Interviewer: An aspartate sits in a loop of the target, the killer suppression protein HigA, close to several hydrophobic side chains, and a nanobody faces that patch.

The target sequence: MKITYKNKKLEKSLTDDKELIKTYGELAKKIKQRVKELTEADSLLVISQLPALRLHPYKGNRIGEWSIDIKENWRIIFEIAQDPIPKQDGGGVNLLLITAIEVVSVEDPH

The starting nanobody: QVQLQESGGGLVQAGGSLRLSCAASGSVSNIKFMGWYRQAPGKQREFVAISSKTMTVYAGSVKGRFTISRDNAKNTVYLQMNSLEPEDTAVYYCNVVWENREYWGQGTQVTVSA

This is the structural model for those sequences.
Amino acid sequence: MKITYKNKKLEKSLTDDKELIKTYGELAKKIKQRVKELTEADSLLVISQLPALRLHPYKGNRIGEWSIDIKENWRIIFEIAQDPIPKQDGGGVNLLLITAIEVVSVEDPH
Amino acid sequence: QVQLQESGGGLVQAGGSLRLSCAASGSVSNIKFMGWYRQAPGKQREFVAISSKTMTVYAGSVKGRFTISRDNAKNTVYLQMNSLEPEDTAVYYCNVVWENREYWGQGTQVTVSA
């Protein structure tokens, strides 16, 4: 997929090997694997079929944000970078047609 | 405009095999995705398998039993279904993504008896 980043600091922390290790330490290897999986996937549907990633949308005050697991409680949070957002019949997001995302954070929700 | 025609559905006993095919007609080139979804009575339509130029993805419930393949010269996608189970009973729909638009076939019934 096409991957963009909310800001340059975040982009550097996820795409530059030195900054990745400096920022995330022992998580760096798994984060690099997750970013590679996002980059190589032809659509968000591919990501949904990777059980370890536990792809899901947020609700409520975080509506529009999506999560994948890194390791333990750590997550990559992103938004769909397509307007309008492709929908399936019945109104849900059409994962097959999602081919561009913007990474907004890497977080431990606890 | 893209027209899709599925074939190869039918009745089969558990443990049996079927091969579905779907031909895309019209002036189409560079079809991005070709794949299969299914819908059982009273359930929502679910993903089965998809093929792109670079990758093939299966739903977990069919992985190892079903194989998707493409003949790009004929704009045709196939679904080889082995080790069929009664839970595979559904209408199977061909799905194509061309020029960022989805196209659907009318469906073919697959019935797996115990």

Numbering runs sequentially along each chain, with no antibody scheme. How do the two meet?

Designer: These structures and outcomes are all predictions, with no binding measured. That aspartate, D42, takes hydrogen bonds from the nanobody's S52 and T54, with F33 and M55 against it. The binder's F47, I50, V57 and V97 cover the target's L45, V46, Q49, L96 and L97. At the edges, binder E102 hydrogen-bonds to target N94, and binder R45 forms a salt bridge with target D89.

Interviewer: The first round is V97W, in the nanobody's CDR3. How does it fare?

Designer: It scores far below the starting design, our reference. Valine rests on the target's L96 and L97, and with tryptophan the model cannot place the nanobody reliably. The large ring probably lacks room.

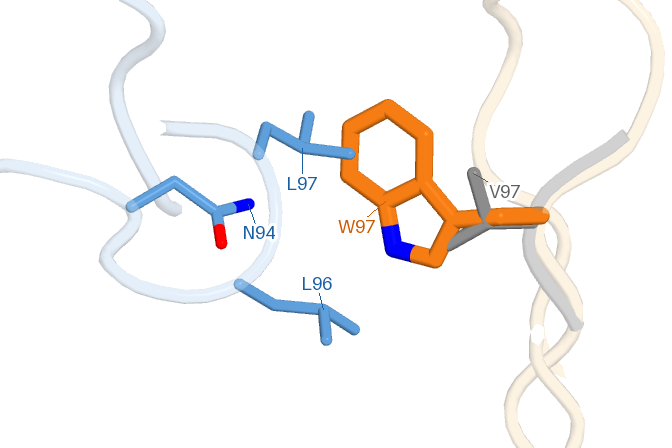
V97W overlaid on the earlier pose near target N94, L96 and L97, with the old side chain gray, the new one orange and target residues blue. Dashes in these pictures mark polar contacts in a single prediction; the text counts only contacts that most of the models share.

Interviewer: What about M55K, in CDR2?

Designer: That is predicted to destabilize the complex. Methionine lies against the target's A41, D42 and V46. Lysine instead hydrogen-bonds to the backbone of target E40, and binder T54 loses its bond to D42. The new bond seems a poor trade for the packing.

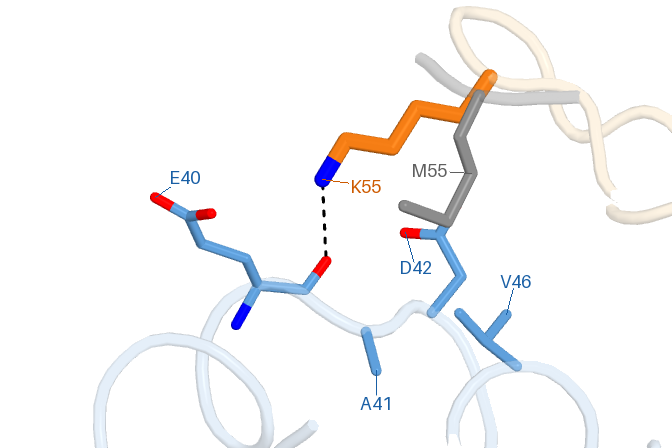
M55K with target E40, A41, D42 and V46.

Interviewer: And E102Q, in CDR3?

Designer: By the model, it is much less likely to bind. Glutamate bonds to target N94 and touches L97. Glutamine keeps the shape and drops the charge, yet no dependable pose emerges. The contacts don't explain so large an effect.

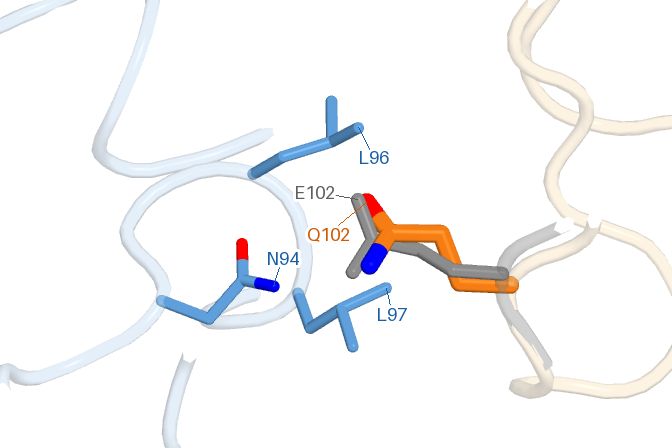
E102Q with target N94, L96 and L97.

Interviewer: How does Y58H do, in CDR2?

Designer: It scores above the reference and replaces it. Tyrosine and histidine both only graze target Q49, so the contacts offer no reason for the gain.

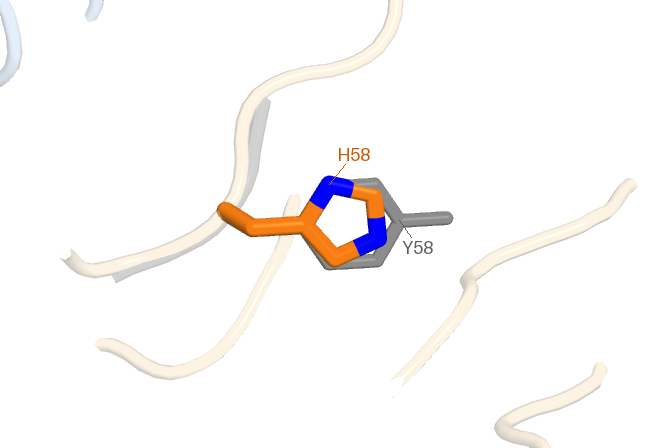
Y58H, with no target residue near enough to draw.

Interviewer: Next come F33H/N95L/E102I, in CDR1 and CDR3.

Designer: The combination is less likely to bind, by the model. Histidine keeps F33's contact with target L96 but loses D42 and S43. Isoleucine gives up the bond to N94 and lies against L96 and L97, while position 95 still just brushes L96. Either loss could matter, and this round cannot separate them.

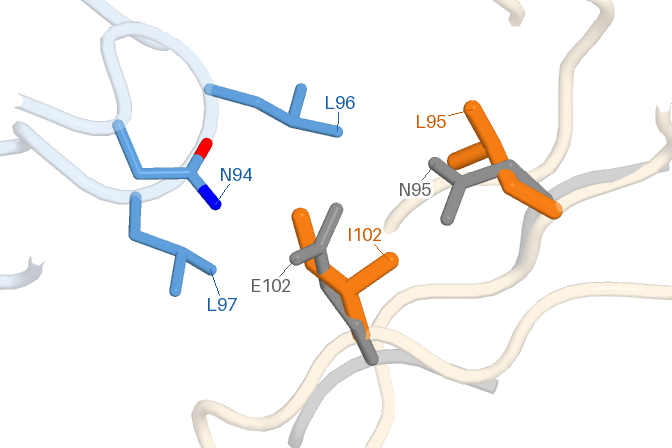
E102I and N95L with target N94, L96 and L97.

Interviewer: What happens with F33T/M55K/A59L?

Designer: A large destabilization is predicted, and the pose is uncertain. The set removes the ring over target D42, S43 and L96, along with the methionine beside it, and enlarges a CDR2 residue near Q49. M55K is already unfavorable alone, but I can't apportion the blame.

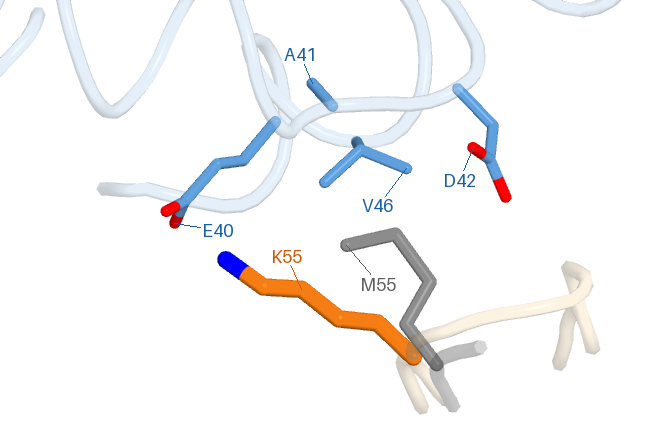
M55K with target E40, A41, D42 and V46.

Interviewer: And K32S/F33L/T54Q, across CDR1 and CDR2?

Designer: That falls far below the reference, with no reliable pose. K32 only skims target T99, but F33 and T54 both meet D42. Losing the flat ring and the short hydroxyl side chain together may unsettle that region.

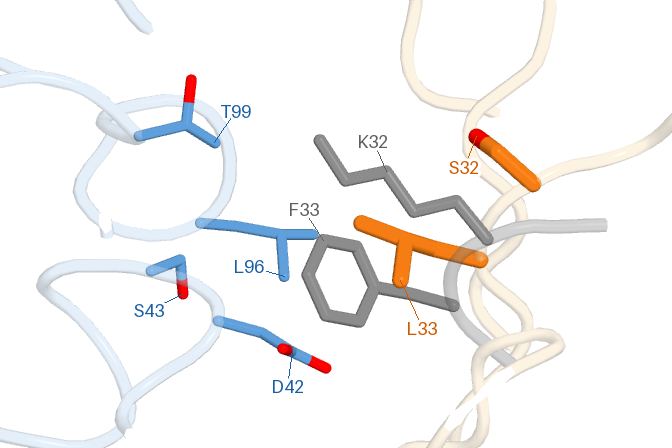
F33L and K32S with target D42, S43, L96 and T99.

Interviewer: What does S52L do, in CDR2?

Designer: It is predicted to destabilize the complex. Serine donates a hydrogen bond to target D42, which leucine's side chain cannot do. The nanobody adopts another pose, with the leucine against target E40.

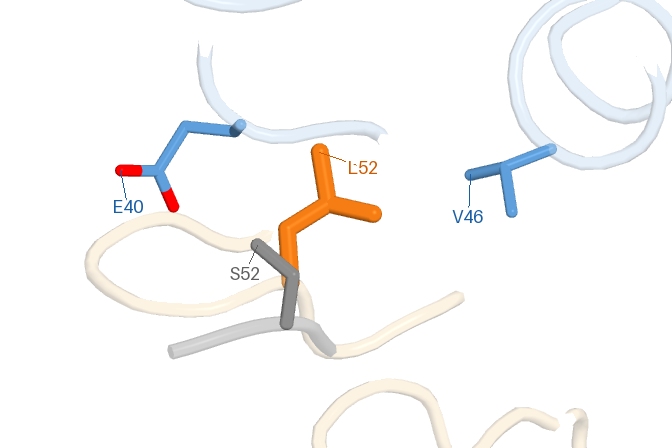
S52L with target E40 and V46, the old binder overlaid on the new pose.

Interviewer: Further along that loop, V57Y?

Designer: The model makes binding far less likely. Valine fits against the target's V46 and Q49, whereas tyrosine leaves the placement unresolved. I infer that this helix face suits a compact side chain.

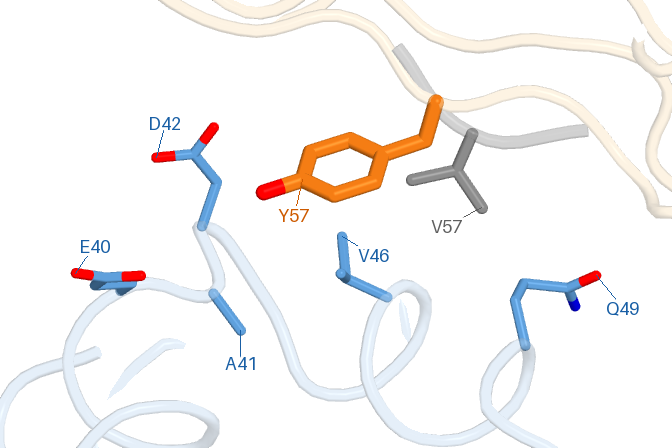
V57Y with target E40, A41, D42, V46 and Q49.

Interviewer: What about I50L, also in CDR2?

Designer: Predicted to stabilize the complex, it joins Y58H in the reference. Isoleucine touches target L45 and L96, and leucine keeps only L96. Moving the branch point may give a more comfortable fit at the same size, though the contacts don't show why.

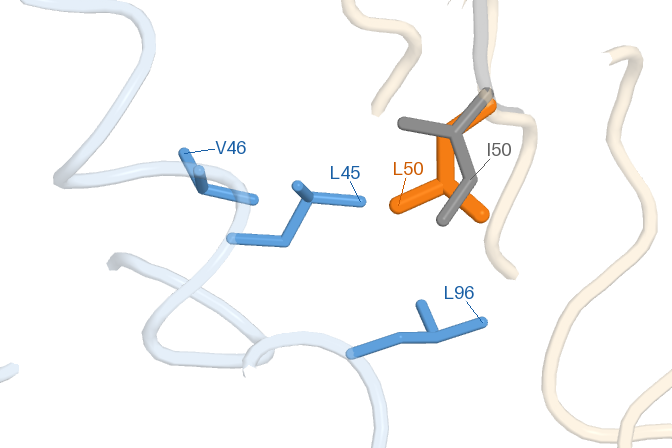
I50L with target L45, V46 and L96.

Interviewer: Then F33Y/L50A/T54S?

Designer: It scores far below the reference, and no trustworthy pose remains. The changes add a hydroxyl to the ring by target D42, shorten the side chain on L96, and take a methyl from one of D42's hydrogen-bond partners. Alanine might leave a gap, but nothing isolates it.

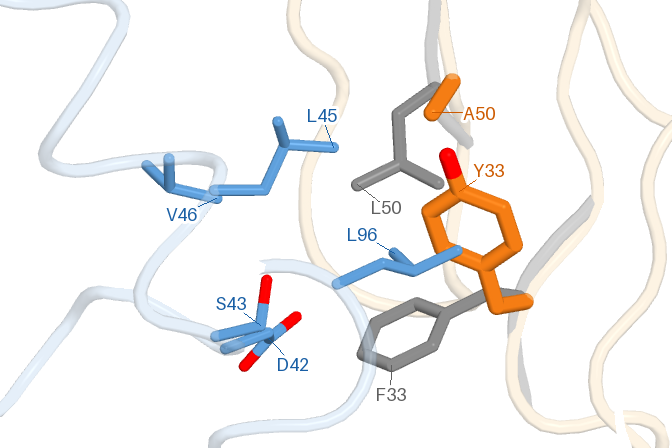
F33Y and L50A overlaid on the earlier pose, with target D42, S43, L45, V46 and L96.

Interviewer: How about N100D, in CDR3?

Designer: It scores about level with the reference, which stays. Asparagine has no consistent contact, and aspartate only brushes target L97, so the charge probably has little to act on.

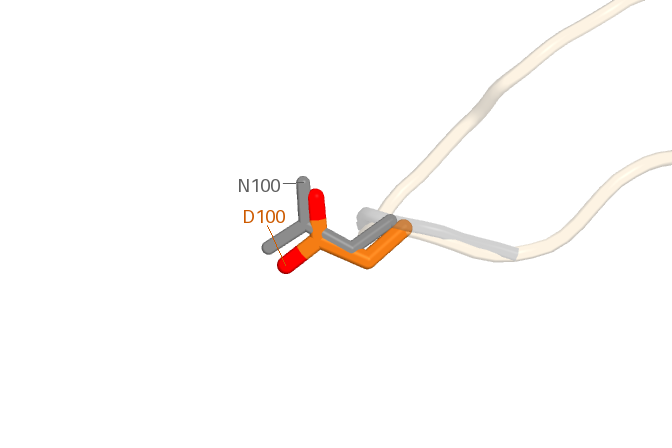
N100D, with no target residue near enough to draw.

Interviewer: What comes of A59H/N95D/E102Q?

Designer: This design is more likely to bind, by the model, and all three changes are carried forward. Positions 59 and 95 remain at the fringes of target Q49 and L96. Glutamine keeps the bond to N94 but loses the L97 contact. E102Q alone fares very badly in the starting design, so its surroundings appear to matter. N95D may offset the lost negative charge, but Y58H and I50L are also present now, and no single change earns the credit.

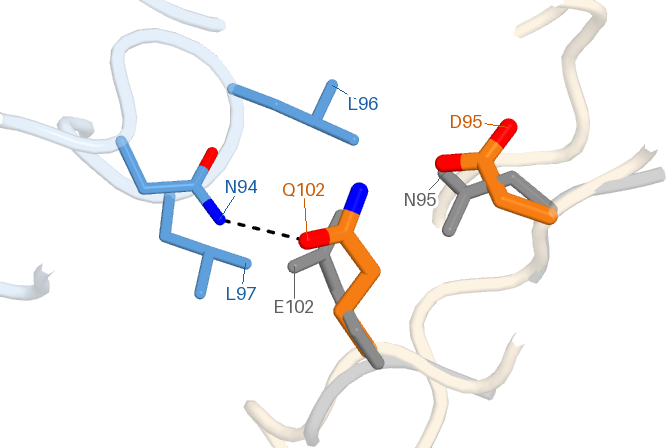
E102Q and N95D with target N94, L96 and L97.

Interviewer: Back at position 50, L50Y?

Designer: The prediction is a strongly destabilized complex. Where leucine touches target L96, tyrosine also reaches L45 and V46 and hydrogen-bonds to S43. More contact need not mean a better fit: the ring may crowd the site or bury its hydroxyl at a cost.

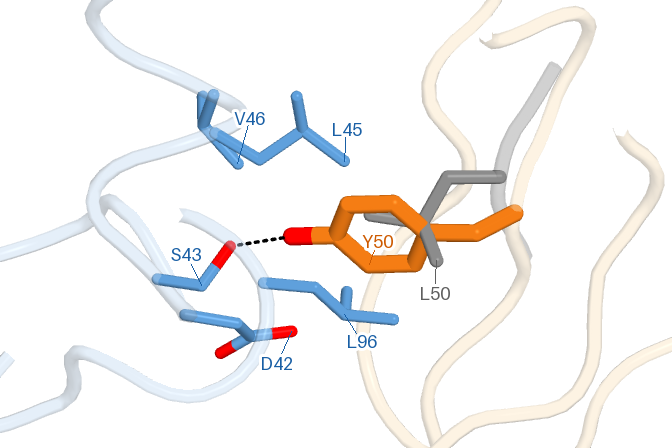
L50Y with target D42, S43, L45, V46 and L96.

Interviewer: And V97I, in CDR3?

Designer: It lands far below the reference, without a settled pose. Isoleucine is just one carbon larger than valine. Taken with the tryptophan result, that suggests very little spare room against target L96 and L97.

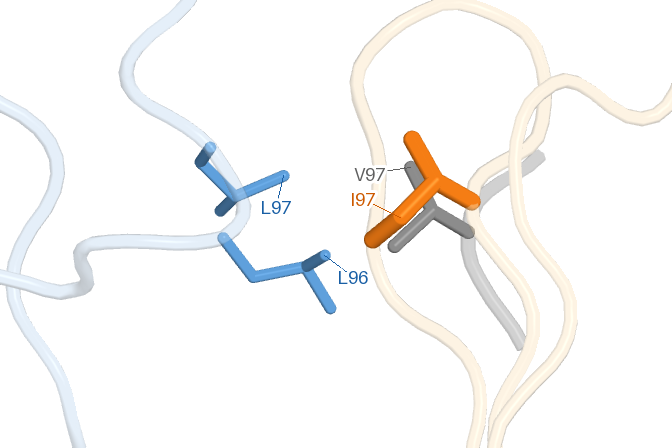
V97I with target L96 and L97.

Interviewer: How does M55K fare on the current reference?

Designer: Binding is much less likely, by the model. Methionine here lies on target D42 and V46, and lysine yields no convincing pose. Despite the acidic residues nearby, both rounds with this change alone point to a preference for uncharged packing.

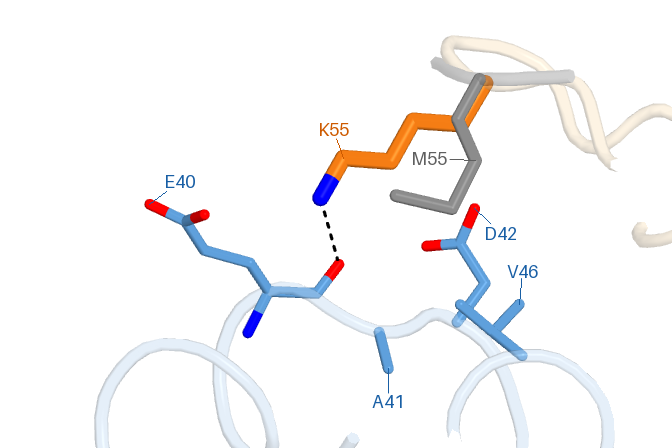
M55K with target E40, A41, D42 and V46.

Interviewer: And S52H, in CDR2?

Designer: It scores far below the reference. Histidine touches and hydrogen-bonds to target D42, as serine does, but binder T54 loses its own bond to D42. Together with S52L, this suggests the position needs to be both small and polar.

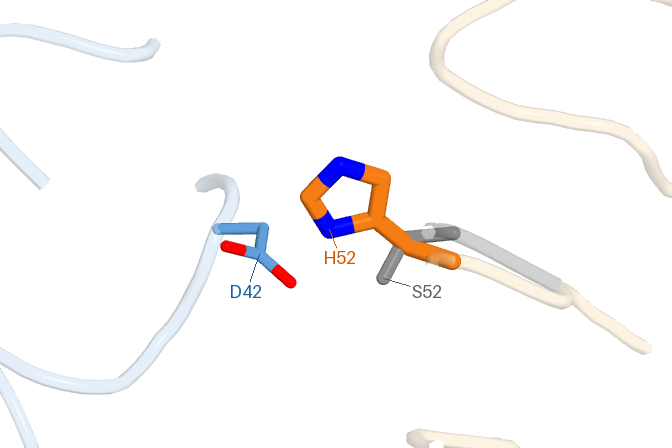
S52H with target D42.

Interviewer: Which design comes out best overall?

Designer: The one carrying I50L/Y58H/A59H/N95D/E102Q. It scores far above the start, and its interface is confidently predicted.

Its sequence: QVQLQESGGGLVQAGGSLRLSCAASGSVSNIKFMGWYRQAPGKQREFVALSSKTMTVHHGSVKGRFTISRDNAKNTVYLQMNSLEPEDTAVYYCDVVWENRQYWGQGTQVTVSA

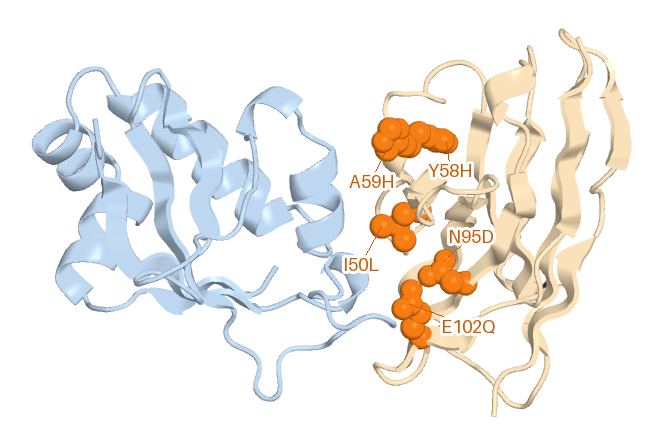
The final complex, with the target pale blue, the binder pale orange and the side chains that differ from the start as orange spheres.

Interviewer: So what does this target want from a binder?

Designer: The predictions favor short hydroxyl side chains, S52 and T54, bonded to target D42, with F33 and M55 packed around it. They favor modest hydrophobic residues on the neighboring surface: leucine at 50 against L96, valine at 57 against V46 and Q49, and valine at 97 against L96 and L97. Binder F47, never varied, covers L45 and Q49. Position 102 keeps a polar bond to N94, with glutamine favored only alongside other changes. The case for F33 and T54 is less direct, since they change only in combinations.

The predictions disfavor lysine at 55, aromatic rings at 50, 57 or 97, even one extra carbon at 97, and bulk at 52, particularly when it costs a hydrogen bond to D42.